# Antibody recognition of a fibronectin type III domain-containing protein

The target was a fibronectin type III domain-containing protein from Micrococcales.

Target sequence (residues cited without a prefix): MTTHTPRTVTSVLAEVGTDSVTITWGLGEPVDVGDVEFFGYGIYYYDPTGNGGKRLGVRFGDAITAWVFDNASATQANYEASSVTATKDAVTVHFHDASLGLDAVGTIAAYAHVNGHDTQAELPVTLLH

Starting antibody Fv (heavy chain H:, light chain L:, each numbered sequentially): VH: QVQLQQSGPRLVRPSQTLSLTCAISGDSISTSPRNWNWIRQSPSRGLEWLGYTTVYYEMSNDYAVSVKSRITVNPDTSRNQFTLQLNSVTPEDTALYYCARTGKANALDYWGQGTLVTVSS VL: QSALTQPASVSGSPGQSITISCTGTSSNVGSFNYVSWYQQHPDKAPKVLLYYVNKRPSGVSSRFSGSKSGNTASLTISGLQAEDQADYHCSSSTAKGLAVFGGGTKLTVL

Here is the predicted structure of the unmutated complex.
Amino acid sequence: MTTHTPRTVTSVLAEVGTDSVTITWGLGEPVDVGDVEFFGYGIYYYDPTGNGGKRLGVRFGDAITAWVFDNASATQANYEASSVTATKDAVTVHFHDASLGLDAVGTIAAYAHVNGHDTQAELPVTLLH
Amino acid sequence: QVQLQQSGPRLVRPSQTLSLTCAISGDSISTSPRNWNWIRQSPSRGLEWLGYTTVYYEMSNDYAVSVKSRITVNPDTSRNQFTLQLNSVTPEDTALYYCARTGKANALDYWGQGTLVTVSS
Amino acid sequence: QSALTQPASVSGSPGQSITISCTGTSSNVGSFNYVSWYQQHPDKAPKVLLYYVNKRPSGVSSRFSGSKSGNTASLTISGLQAEDQADYHCSSSTAKGLAVFGGGTKLTVL
């Protein structure tokens, strides 16, 4: 049984805490593509009233890497594979010590990619505070 | 100091592949959370963003719709550089080609010196 | 042709102020504050002048300022100097960094 393969995203939940964010990508059917070197799931957030936005994601390849990129500063924080729980039905990442800085005026969307090419984009995200 | 140094041929025949290289100093393609872009400029079209590669955070590529079927941008982490390949060129691909880094808030903060590529028979 | 519309040329005399417009759509300039301006002297690569509508990189004179309203961004150069004679390009970027440019504006200092 393979540990994890790229799958379609069917739902995305972002649980936004004061100093942490937990993202869950709900997964559906396998993606029928050729050779897979790496794949991943992400969200991006843009708040026009702030200093830009953020991207948060997880990549599966030679290693599992989760990350938060801050667009305003062009800096990134990486998270260990221990922050990632992956099953065939869901991928959950706990971004400890991260803040999304989200409010109702920003835009948020999710995506998925295989070998760096989007297979899904502009997916809705459910926010919980 | 971040510097981008371009190299590649200046004359390409129609239907061939245009290939250019951008070497990076003062930054690292493998550890810097940046997008590495190609842009071209012509009198008739002005500046035109073509695409980027990124290595550090997502290992991904995105391309302009106008060239997406013909373009590849590849990182070369061992040489700290990235390349442009544009297939099946025509004289309309004649332009001054630049590489550039995406910095804060998606600004292109460092640019290469430019390479004028002429596509003619 | 260009995704963003700029005037082809503008001119001014030393000491004056000029403004260059950059008009896009609700899906680019109207949606994102990732608007940048680039100055390009003849035979030189573009150089970032402003980013995120109105932020200046280190070393850029406070004579350069920016604003945005609706689908239109503006670059204002005050206290015009001879060295400001150049081409000026606006760009708009999505959150992923997909960029579009204006057609460029040639500024002549009289």
């Amino acid at each position: 049984m393979t540990t994890h393969t790229p799958r379609t995203v069917t739902s995305v939940l972002a649980e936004v805490g004061t100093d942490s964010v937990t993202i869950t990508w709900g997964l559906g059917e396998p993606v029928d593509v050729g050779d897979v070197e790496f794949f991943g799931y992400g969200i991006y957030y843009y708040d026009p009233t702030g200093n830009g936005g953020k991207r948060l994601g997880v990549r599966f390849g030679d290693a599992i890497t989760a990350w938060v990129f801050d667009n305003a500063s062009a800096t990134q924080a990486n998270y260990e594979a221990s922050s990632v729980t992956a099953t065939k039905d869901a991928v959950t990442v706990h971004f400890h010590d991260a803040s999304l800085g989200l409010d109702a005026v920003g835009t948020i969307a999710a995506y998925a990619h295989v070998n760096g090419h989007d297979t899904q984009a502009e997916l809705p995200v459910t926010l919980l505070h | 100091q971040v510097q981008l140094q371009q190299s590649g041929p200046r004359l390409v025949r129609p239907s061939q592949t245009l290939s250019l290289t951008c070497a990076i100093s003062g930054d690292s393609i493998s550890t810097s959370p940046r997008n590495w872009n190609w842009i071209r400029q012509s009198p008739s079209r002005g500046l035109e963003w073509l695409g980027y590669t990124t290595v550090y955070y997502e290992m991904s590529n995105d391309y302009a719709v106008s060239v997406k079927s013909r373009i590849t941008v590849n990182p070369d982490t061992s040489r700290n550089q990235f390349t442009l390949q544009l297939n099946s060129v025509t004289p309309e691909d004649t332009a001054l080609y630049y590489c550039a880094r995406t910095g804060k808030a998606n600004a292109l903060d460092y640019w290469g010196q430019g390479t004028l590529v002429t596509v003619s028979s | 042709q260009s995704a963003l519309t700029q005037p082809a040329s503008v001119s001014g005399s030393p000491g004056q102020s000029i403004t260059i417009s950059c008009t896009g759509t609700s899906s680019n300039v109207g949606s994102f504050n990732y608007v940048s301006w680039y100055q390009q002297h003849p035979d030189k690569a573009p150089k970032v002048l402003l980013y995120y509508v109105n932020k200046r990189p280190s070393g850029v004179s406070s004579r350069f300022s920016g604003s945005k309203s609706g689908n239109t961004a503006s670059l204002t150069i005050s206290g015009l100097q001879a060295e400001d004679q150049a081409d000026y390009h606006c760009s708009s970027s999505t959150a992923k960094g997909l960029a579009v440019f204006g057609g460029g504006t040639k500024l002549t200092v009289l």

All structures and binding outcomes described here were computed, and none was measured experimentally.

## CDR-H2 and CDR-L1

The predicted result of H:Y56W/L:N33T was a loss of binding relative to the start. H:Y56 had rested against Q76 and hydrogen-bonded to N78, while the backbone of L:N33 had bonded to Y46. Tryptophan is larger than tyrosine and lacks its hydroxyl, but the variant could not be placed reliably, so the cause remained uncertain. The start stayed the running best.

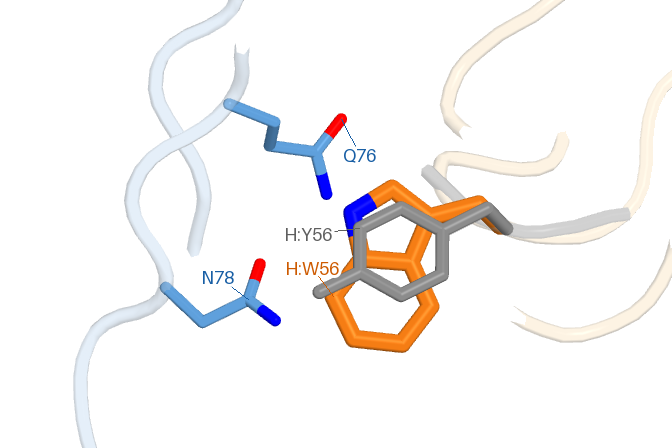
H:Y56W laid onto the earlier pose, with the old side chain gray, the new one orange, and target residues Q76 and N78 blue. The close-ups each come from a single predicted structure, whose polar contacts are dashed; the text counts only contacts that most of the models share.

Applied to the running best, H:Y57G/L:N33D was predicted to favor binding, and both replacements were carried forward. Glycine gave up packing against W67 and Q76 and a backbone hydrogen bond to W67, but kept its backbone bond to R59. L:D33 preserved the backbone bond to Y46, and L:A95 gained one to N71. Glycine may have let CDR-H2 settle more comfortably, although neither replacement was tested alone.

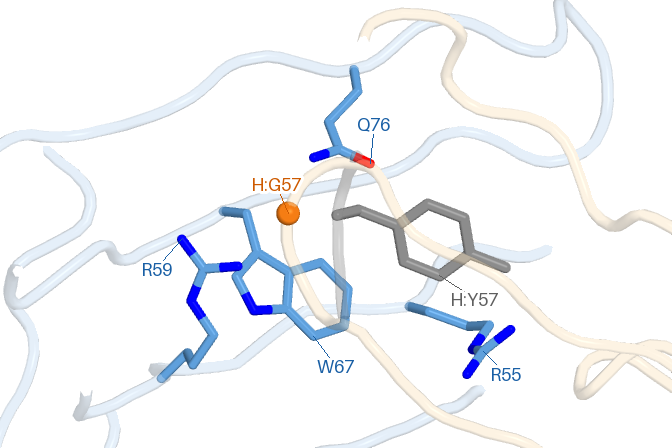
H:Y57G with target residues R55, R59, W67 and Q76.

For modelled binding, L:S31R/L:D33N was beneficial, and this variant became the running best. Where serine had only grazed Y46, L:R31 hydrogen-bonded to Y44 and formed a salt bridge with E122. The restored L:N33 kept the backbone bond to Y46 and added hydrogen bonds to Y46 and the P48 backbone. Arginine's reach and charge, and an amide able to donate hydrogen bonds, could each have contributed.

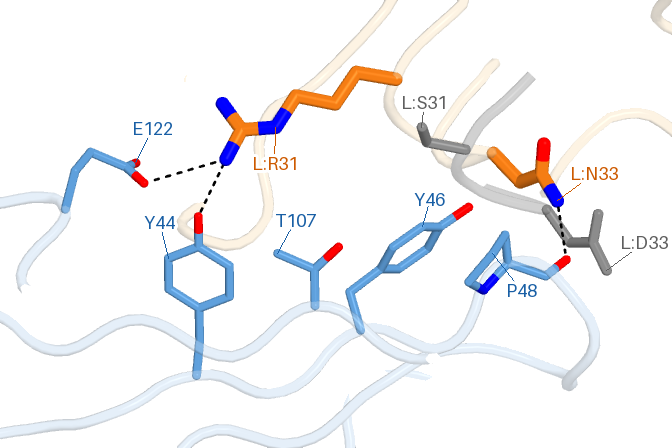
L:S31R/L:D33N with target residues Y44, Y46, P48 and E122.

## The CDR3 loops and their neighbors

H:Y56Q/L:K96R seemed to hurt predicted binding and was set aside. Glutamine scarcely reached Q76 and N78, losing the tyrosine's packing and hydrogen bond. In CDR-L3, arginine retained lysine's contact with Y111 and salt bridge to D118, but also lay against the similarly charged R55. Either the missing ring or charge repulsion might have outweighed a new contact between H:R34 and A74.

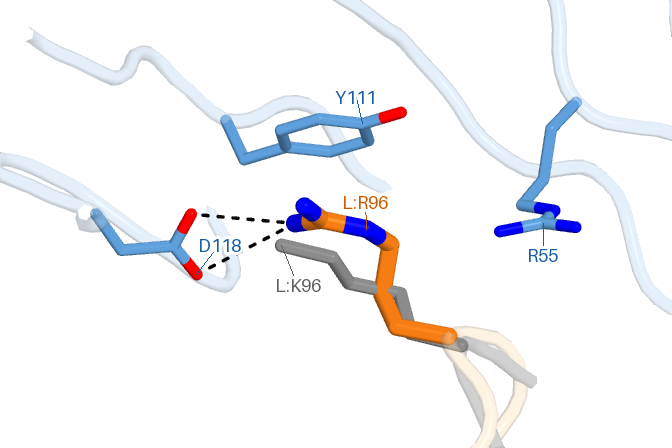
L:K96R with target residues R55, Y111 and D118.

The computed result for H:N106S/L:F32S was a large loss. In CDR-H3, the shorter serine no longer hydrogen-bonded to N71. L:F32 had packed against Y44 and Y46, whereas L:S32 touched Y46 and G50, and neighboring L:N33 exchanged its bonds to Y46 and P48 for others to G50 and N51. The phenyl ring may have held CDR-L1 against the target's tyrosines, though its share of the loss was not isolated.

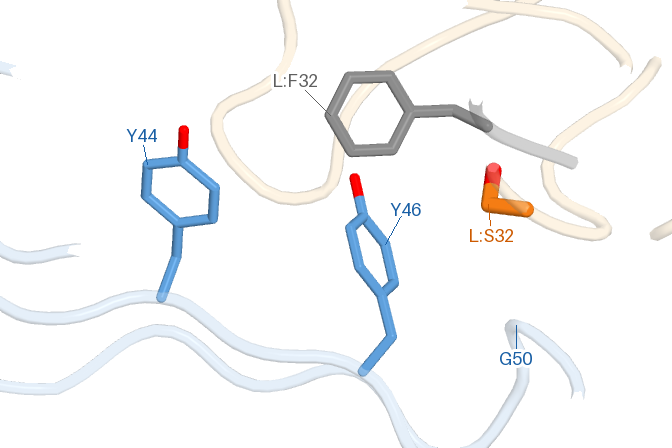
L:F32S with target residues Y44, Y46 and G50.

Introduced into the running best, H:R34F/H:M59W strongly disfavored predicted binding. In CDR-H1, phenylalanine packed against A74, which arginine had only brushed. In CDR-H2, tryptophan kept methionine's contact with F38 but lost that with R59. A flexible side chain may fit this site better than a rigid indole, but such modest contact changes did not explain the size of the loss.

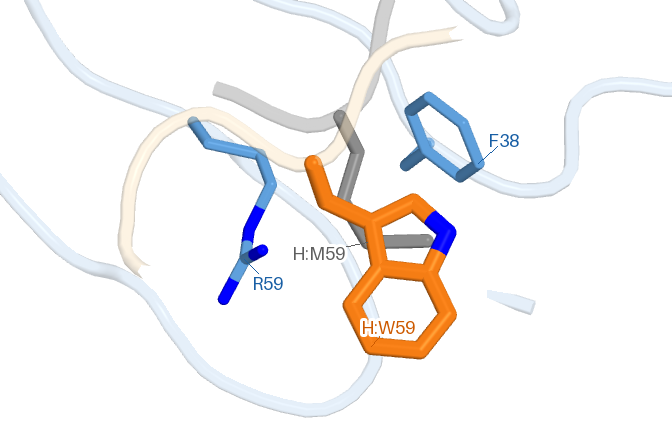
H:M59W with target residues F38 and R59.

For binding to the target, H:N106I/L:K96Q was predicted to be highly detrimental. H:N106 had hydrogen-bonded to N71, and L:K96 had lain against Y111 while pairing with D118. No dependable structure emerged for the variant. On chemical grounds, the isoleucine side chain could not supply the hydrogen bond, nor neutral glutamine the salt bridge.

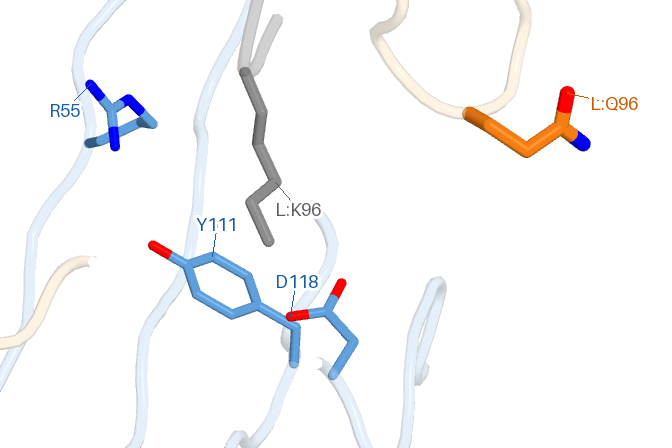
L:K96Q laid onto the earlier pose, with target residues R55, Y111 and D118.

H:Y56R/H:S60G appeared to hurt modelled binding severely. The tyrosine had engaged Q76 and N78, and the serine had sat against G116, but the variant's placement was too uncertain to assign new contacts. Exchanging a ring for a flexible cation while adding another glycine might have loosened CDR-H2.

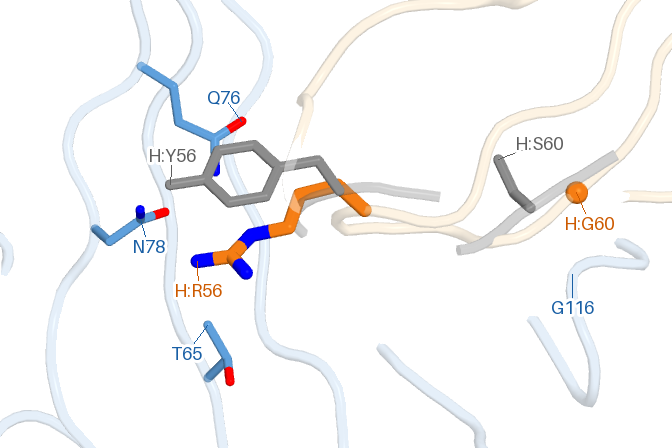
H:Y56R/H:S60G with target residues T65, Q76, N78 and G116.

## Around target residues Y111 to E122

The prediction for H:E58D/L:R31N was a large loss of binding. H:E58 had packed against W67, Y111 and H113. The shorter aspartate kept the W67 packing and a hydrogen bond to Y111, trading the other packing for a salt bridge with R55 and a backbone bond to H113. L:N31 lost arginine's links to Y44 and E122 and merely skimmed Y46. Reduced reach at either position, or the lost positive charge, could have been responsible.

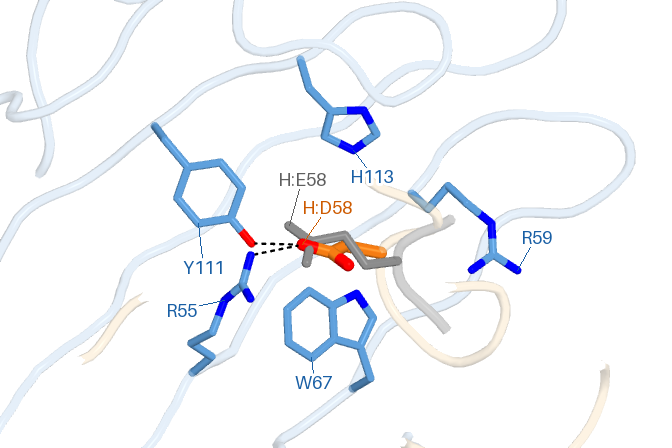
H:E58D with target residues R55, W67, Y111 and H113.

Applied to the running best, H:N61E/L:K96R favored computed binding, and both replacements were retained. H:E61 preserved the backbone-to-backbone hydrogen bond with G116 and added packing and a hydrogen bond to H117. L:R96 kept the Y111 contact and D118 salt bridge and also packed against Y44, this time without crowding R55. H:Y56 gained a backbone bond to Q76. The longer side chains plausibly extended existing contacts, although the earlier loss with H:Y56Q/L:K96R showed that this arginine did not guarantee a gain.

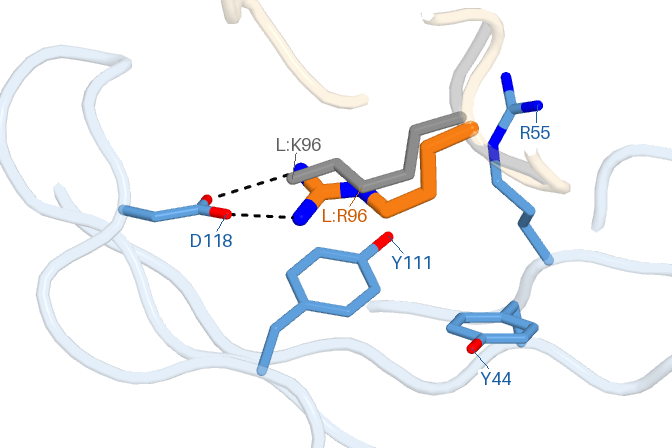
L:K96R with target residues Y44, R55, Y111 and D118.

For predicted binding, L:N33D/L:R96P was severely detrimental. L:N33 had bonded to Y46 and P48, and L:R96 had engaged Y44, Y111 and D118; the variant yielded no trustworthy pose. Proline removes the positive charge and constrains the backbone. It was the likelier cause, since L:D33 had appeared in an earlier improved variant, but aspartate could also have contributed.

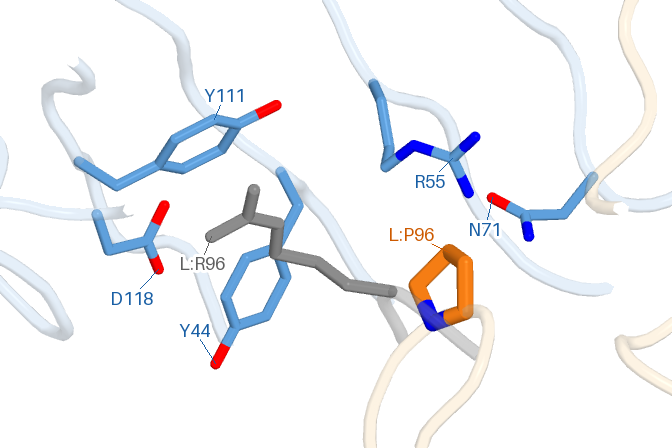
L:R96P laid onto the earlier pose, with target residues Y44, Y111 and D118.

## The heavy-chain loops

H:Y56V/H:S60D seemed to hurt computed binding greatly. Valine lost the tyrosine's packing and hydrogen bonds at Q76 and N78, and aspartate made only marginal contact with G116, where serine had packed. The antibody shifted, separating H:P33 from T75 and H:M59 from F38 and breaking the bond between H:G57 and R59. A short branched residue, or another acid in an already acidic loop, may have unseated CDR-H2.

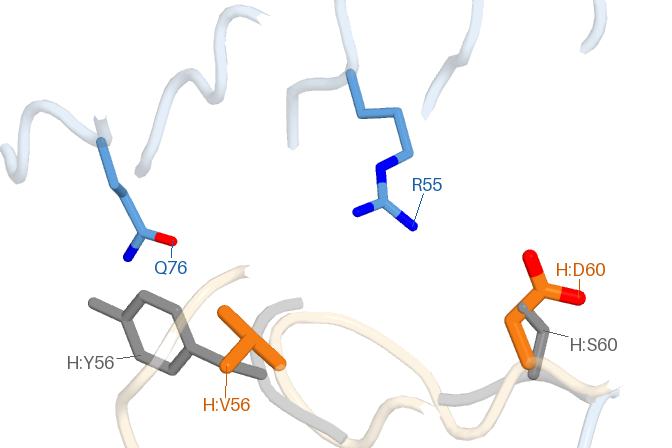
H:Y56V/H:S60D with target residues R55 and Q76, the old binder laid onto the new pose.

The modelled outcome of H:E61Y/H:G103F was a large loss. H:E61 had bonded to G116 and H117, while H:G103 in CDR-H3 had lain just within reach of A74. The new contacts could not be established with confidence. A phenyl ring may have found no room where glycine had been, but its effect could not be separated from that of losing the glutamate.

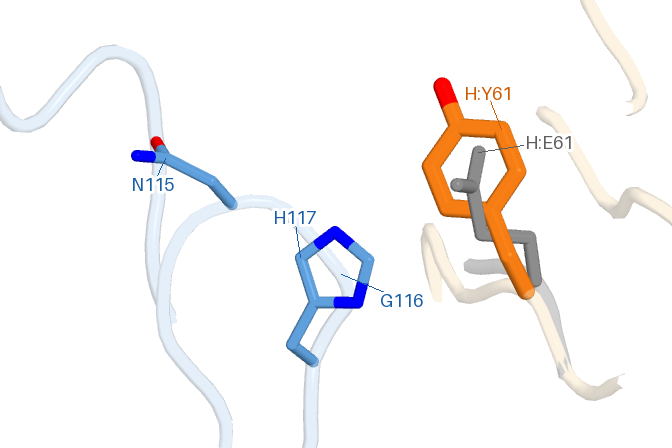
H:E61Y with target residues N115, G116 and H117.

Made in the running best, H:P33I/H:M59G was predicted to disfavor binding strongly. In CDR-H1, isoleucine kept proline's contacts with F69 and Q76 but not T75. Glycine gave up methionine's packing against F38 and R59, leaving only a faint contact with D118. The pose moved, and H:Y56 lost its packing and its backbone bond to Q76. Proline's rigidity, methionine's nonpolar surface or both probably helped position the heavy chain.

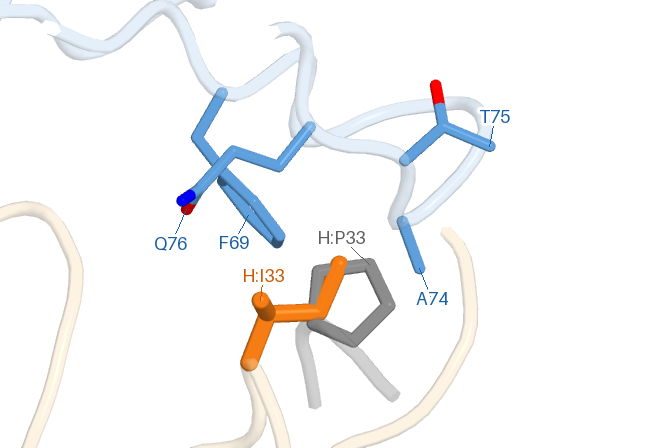
H:P33I with target residues F69, A74, T75 and Q76.

For binding to the target, H:Y56P/H:N106L was computed to be detrimental. Proline left only a glancing contact with Q76 and none with N78, and leucine packed against N71 in place of hydrogen-bonding to it. New hydrogen bonds joined H:A105 to A72, L:Y34 to N71 and L:R96 to R55. These apparently did not compensate, as H:E58 also lost its packing against H113, and L:R31 its links to Y44 and E122.

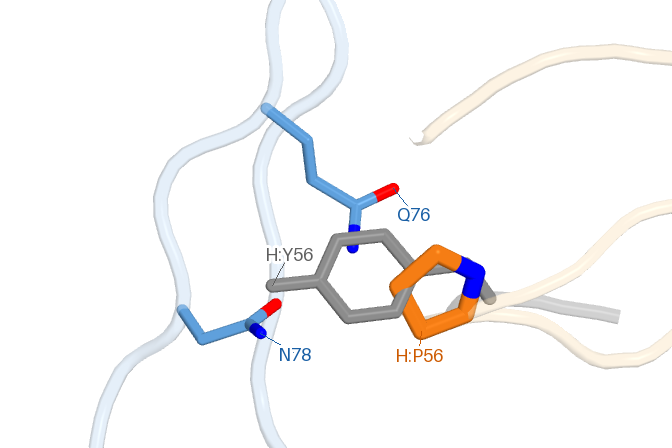
H:Y56P with target residues Q76 and N78.

H:Y56T/H:E61Y seemed about neutral for predicted binding, so the running best stood. Threonine hardly met Q76 and lost N78, and the bond from H:N106 to N71 disappeared. H:Y61 lost glutamate's hydrogen bond to H117 but kept the G116 backbone bond and packed against both residues. H:Y63 also reached H117, and L:Y34 bonded to N71. These gains may have offset the losses. The result also pointed to H:G103F as the likelier problem in the earlier pairing with H:E61Y.

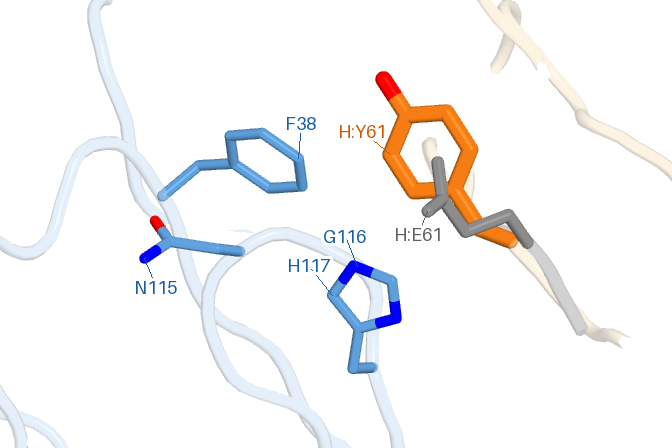
H:E61Y with target residues F38, N115, G116 and H117.

## The interface as a whole

The best design overall carried H:Y57G/H:N61E/L:S31R/L:K96R. Its predicted binding was far better than that of the start, and its interface was modelled with confidence.

Final sequence: VH: QVQLQQSGPRLVRPSQTLSLTCAISGDSISTSPRNWNWIRQSPSRGLEWLGYTTVYGEMSEDYAVSVKSRITVNPDTSRNQFTLQLNSVTPEDTALYYCARTGKANALDYWGQGTLVTVSS VL: QSALTQPASVSGSPGQSITISCTGTSSNVGRFNYVSWYQQHPDKAPKVLLYYVNKRPSGVSSRFSGSKSGNTASLTISGLQAEDQADYHCSSSTARGLAVFGGGTKLTVL

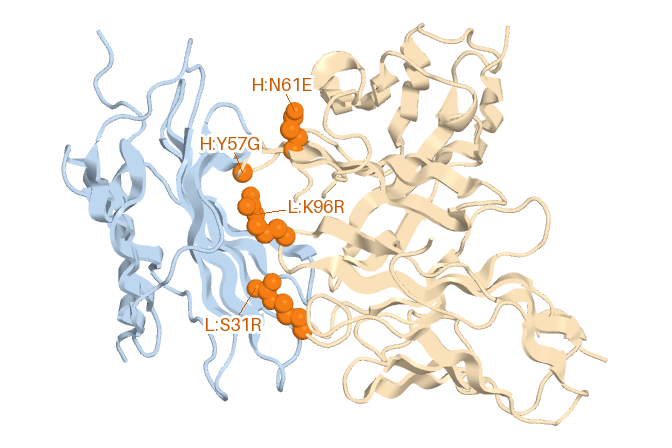
The whole final complex, with the target pale blue, the binder pale orange and side chains that differ from the start as orange spheres.

On the light chain, the predictions favored long, positively charged side chains that could reach an acid while contacting a tyrosine: L:R31 at E122 and Y44, and L:R96 at D118, Y44 and Y111. Beside them, the preferred design kept aromatic L:F32 against Y44 and Y46 and the amide of L:N33 at Y46 and P48. L:Y34 and L:Y52 covered the target loop around G52 but were never varied.

On the heavy chain, the predictions favored H:P33 against F69, T75 and Q76, a small H:G57, a long acidic H:E58 among W67, Y111 and H113, and flexible, nonpolar H:M59 against F38 and R59. H:S60 and the backbone of H:E61 met G116, and either glutamate or tyrosine appeared able to engage H117. H:Y56 at Q76 and N78, and H:N106 at N71, remained the safest choices, although the neutral variant suggested that their contacts could be compensated.

The predictions disfavored variants that removed the positive charge of L:R31 or L:R96, shortened L:F32 or H:E58, or replaced H:P33, H:R34, H:M59, H:S60 or H:N106. The same held for bulk at H:G103 and for most replacements of H:Y56. Because every variant changed a pair of residues, these preferences for individual positions remained inferences.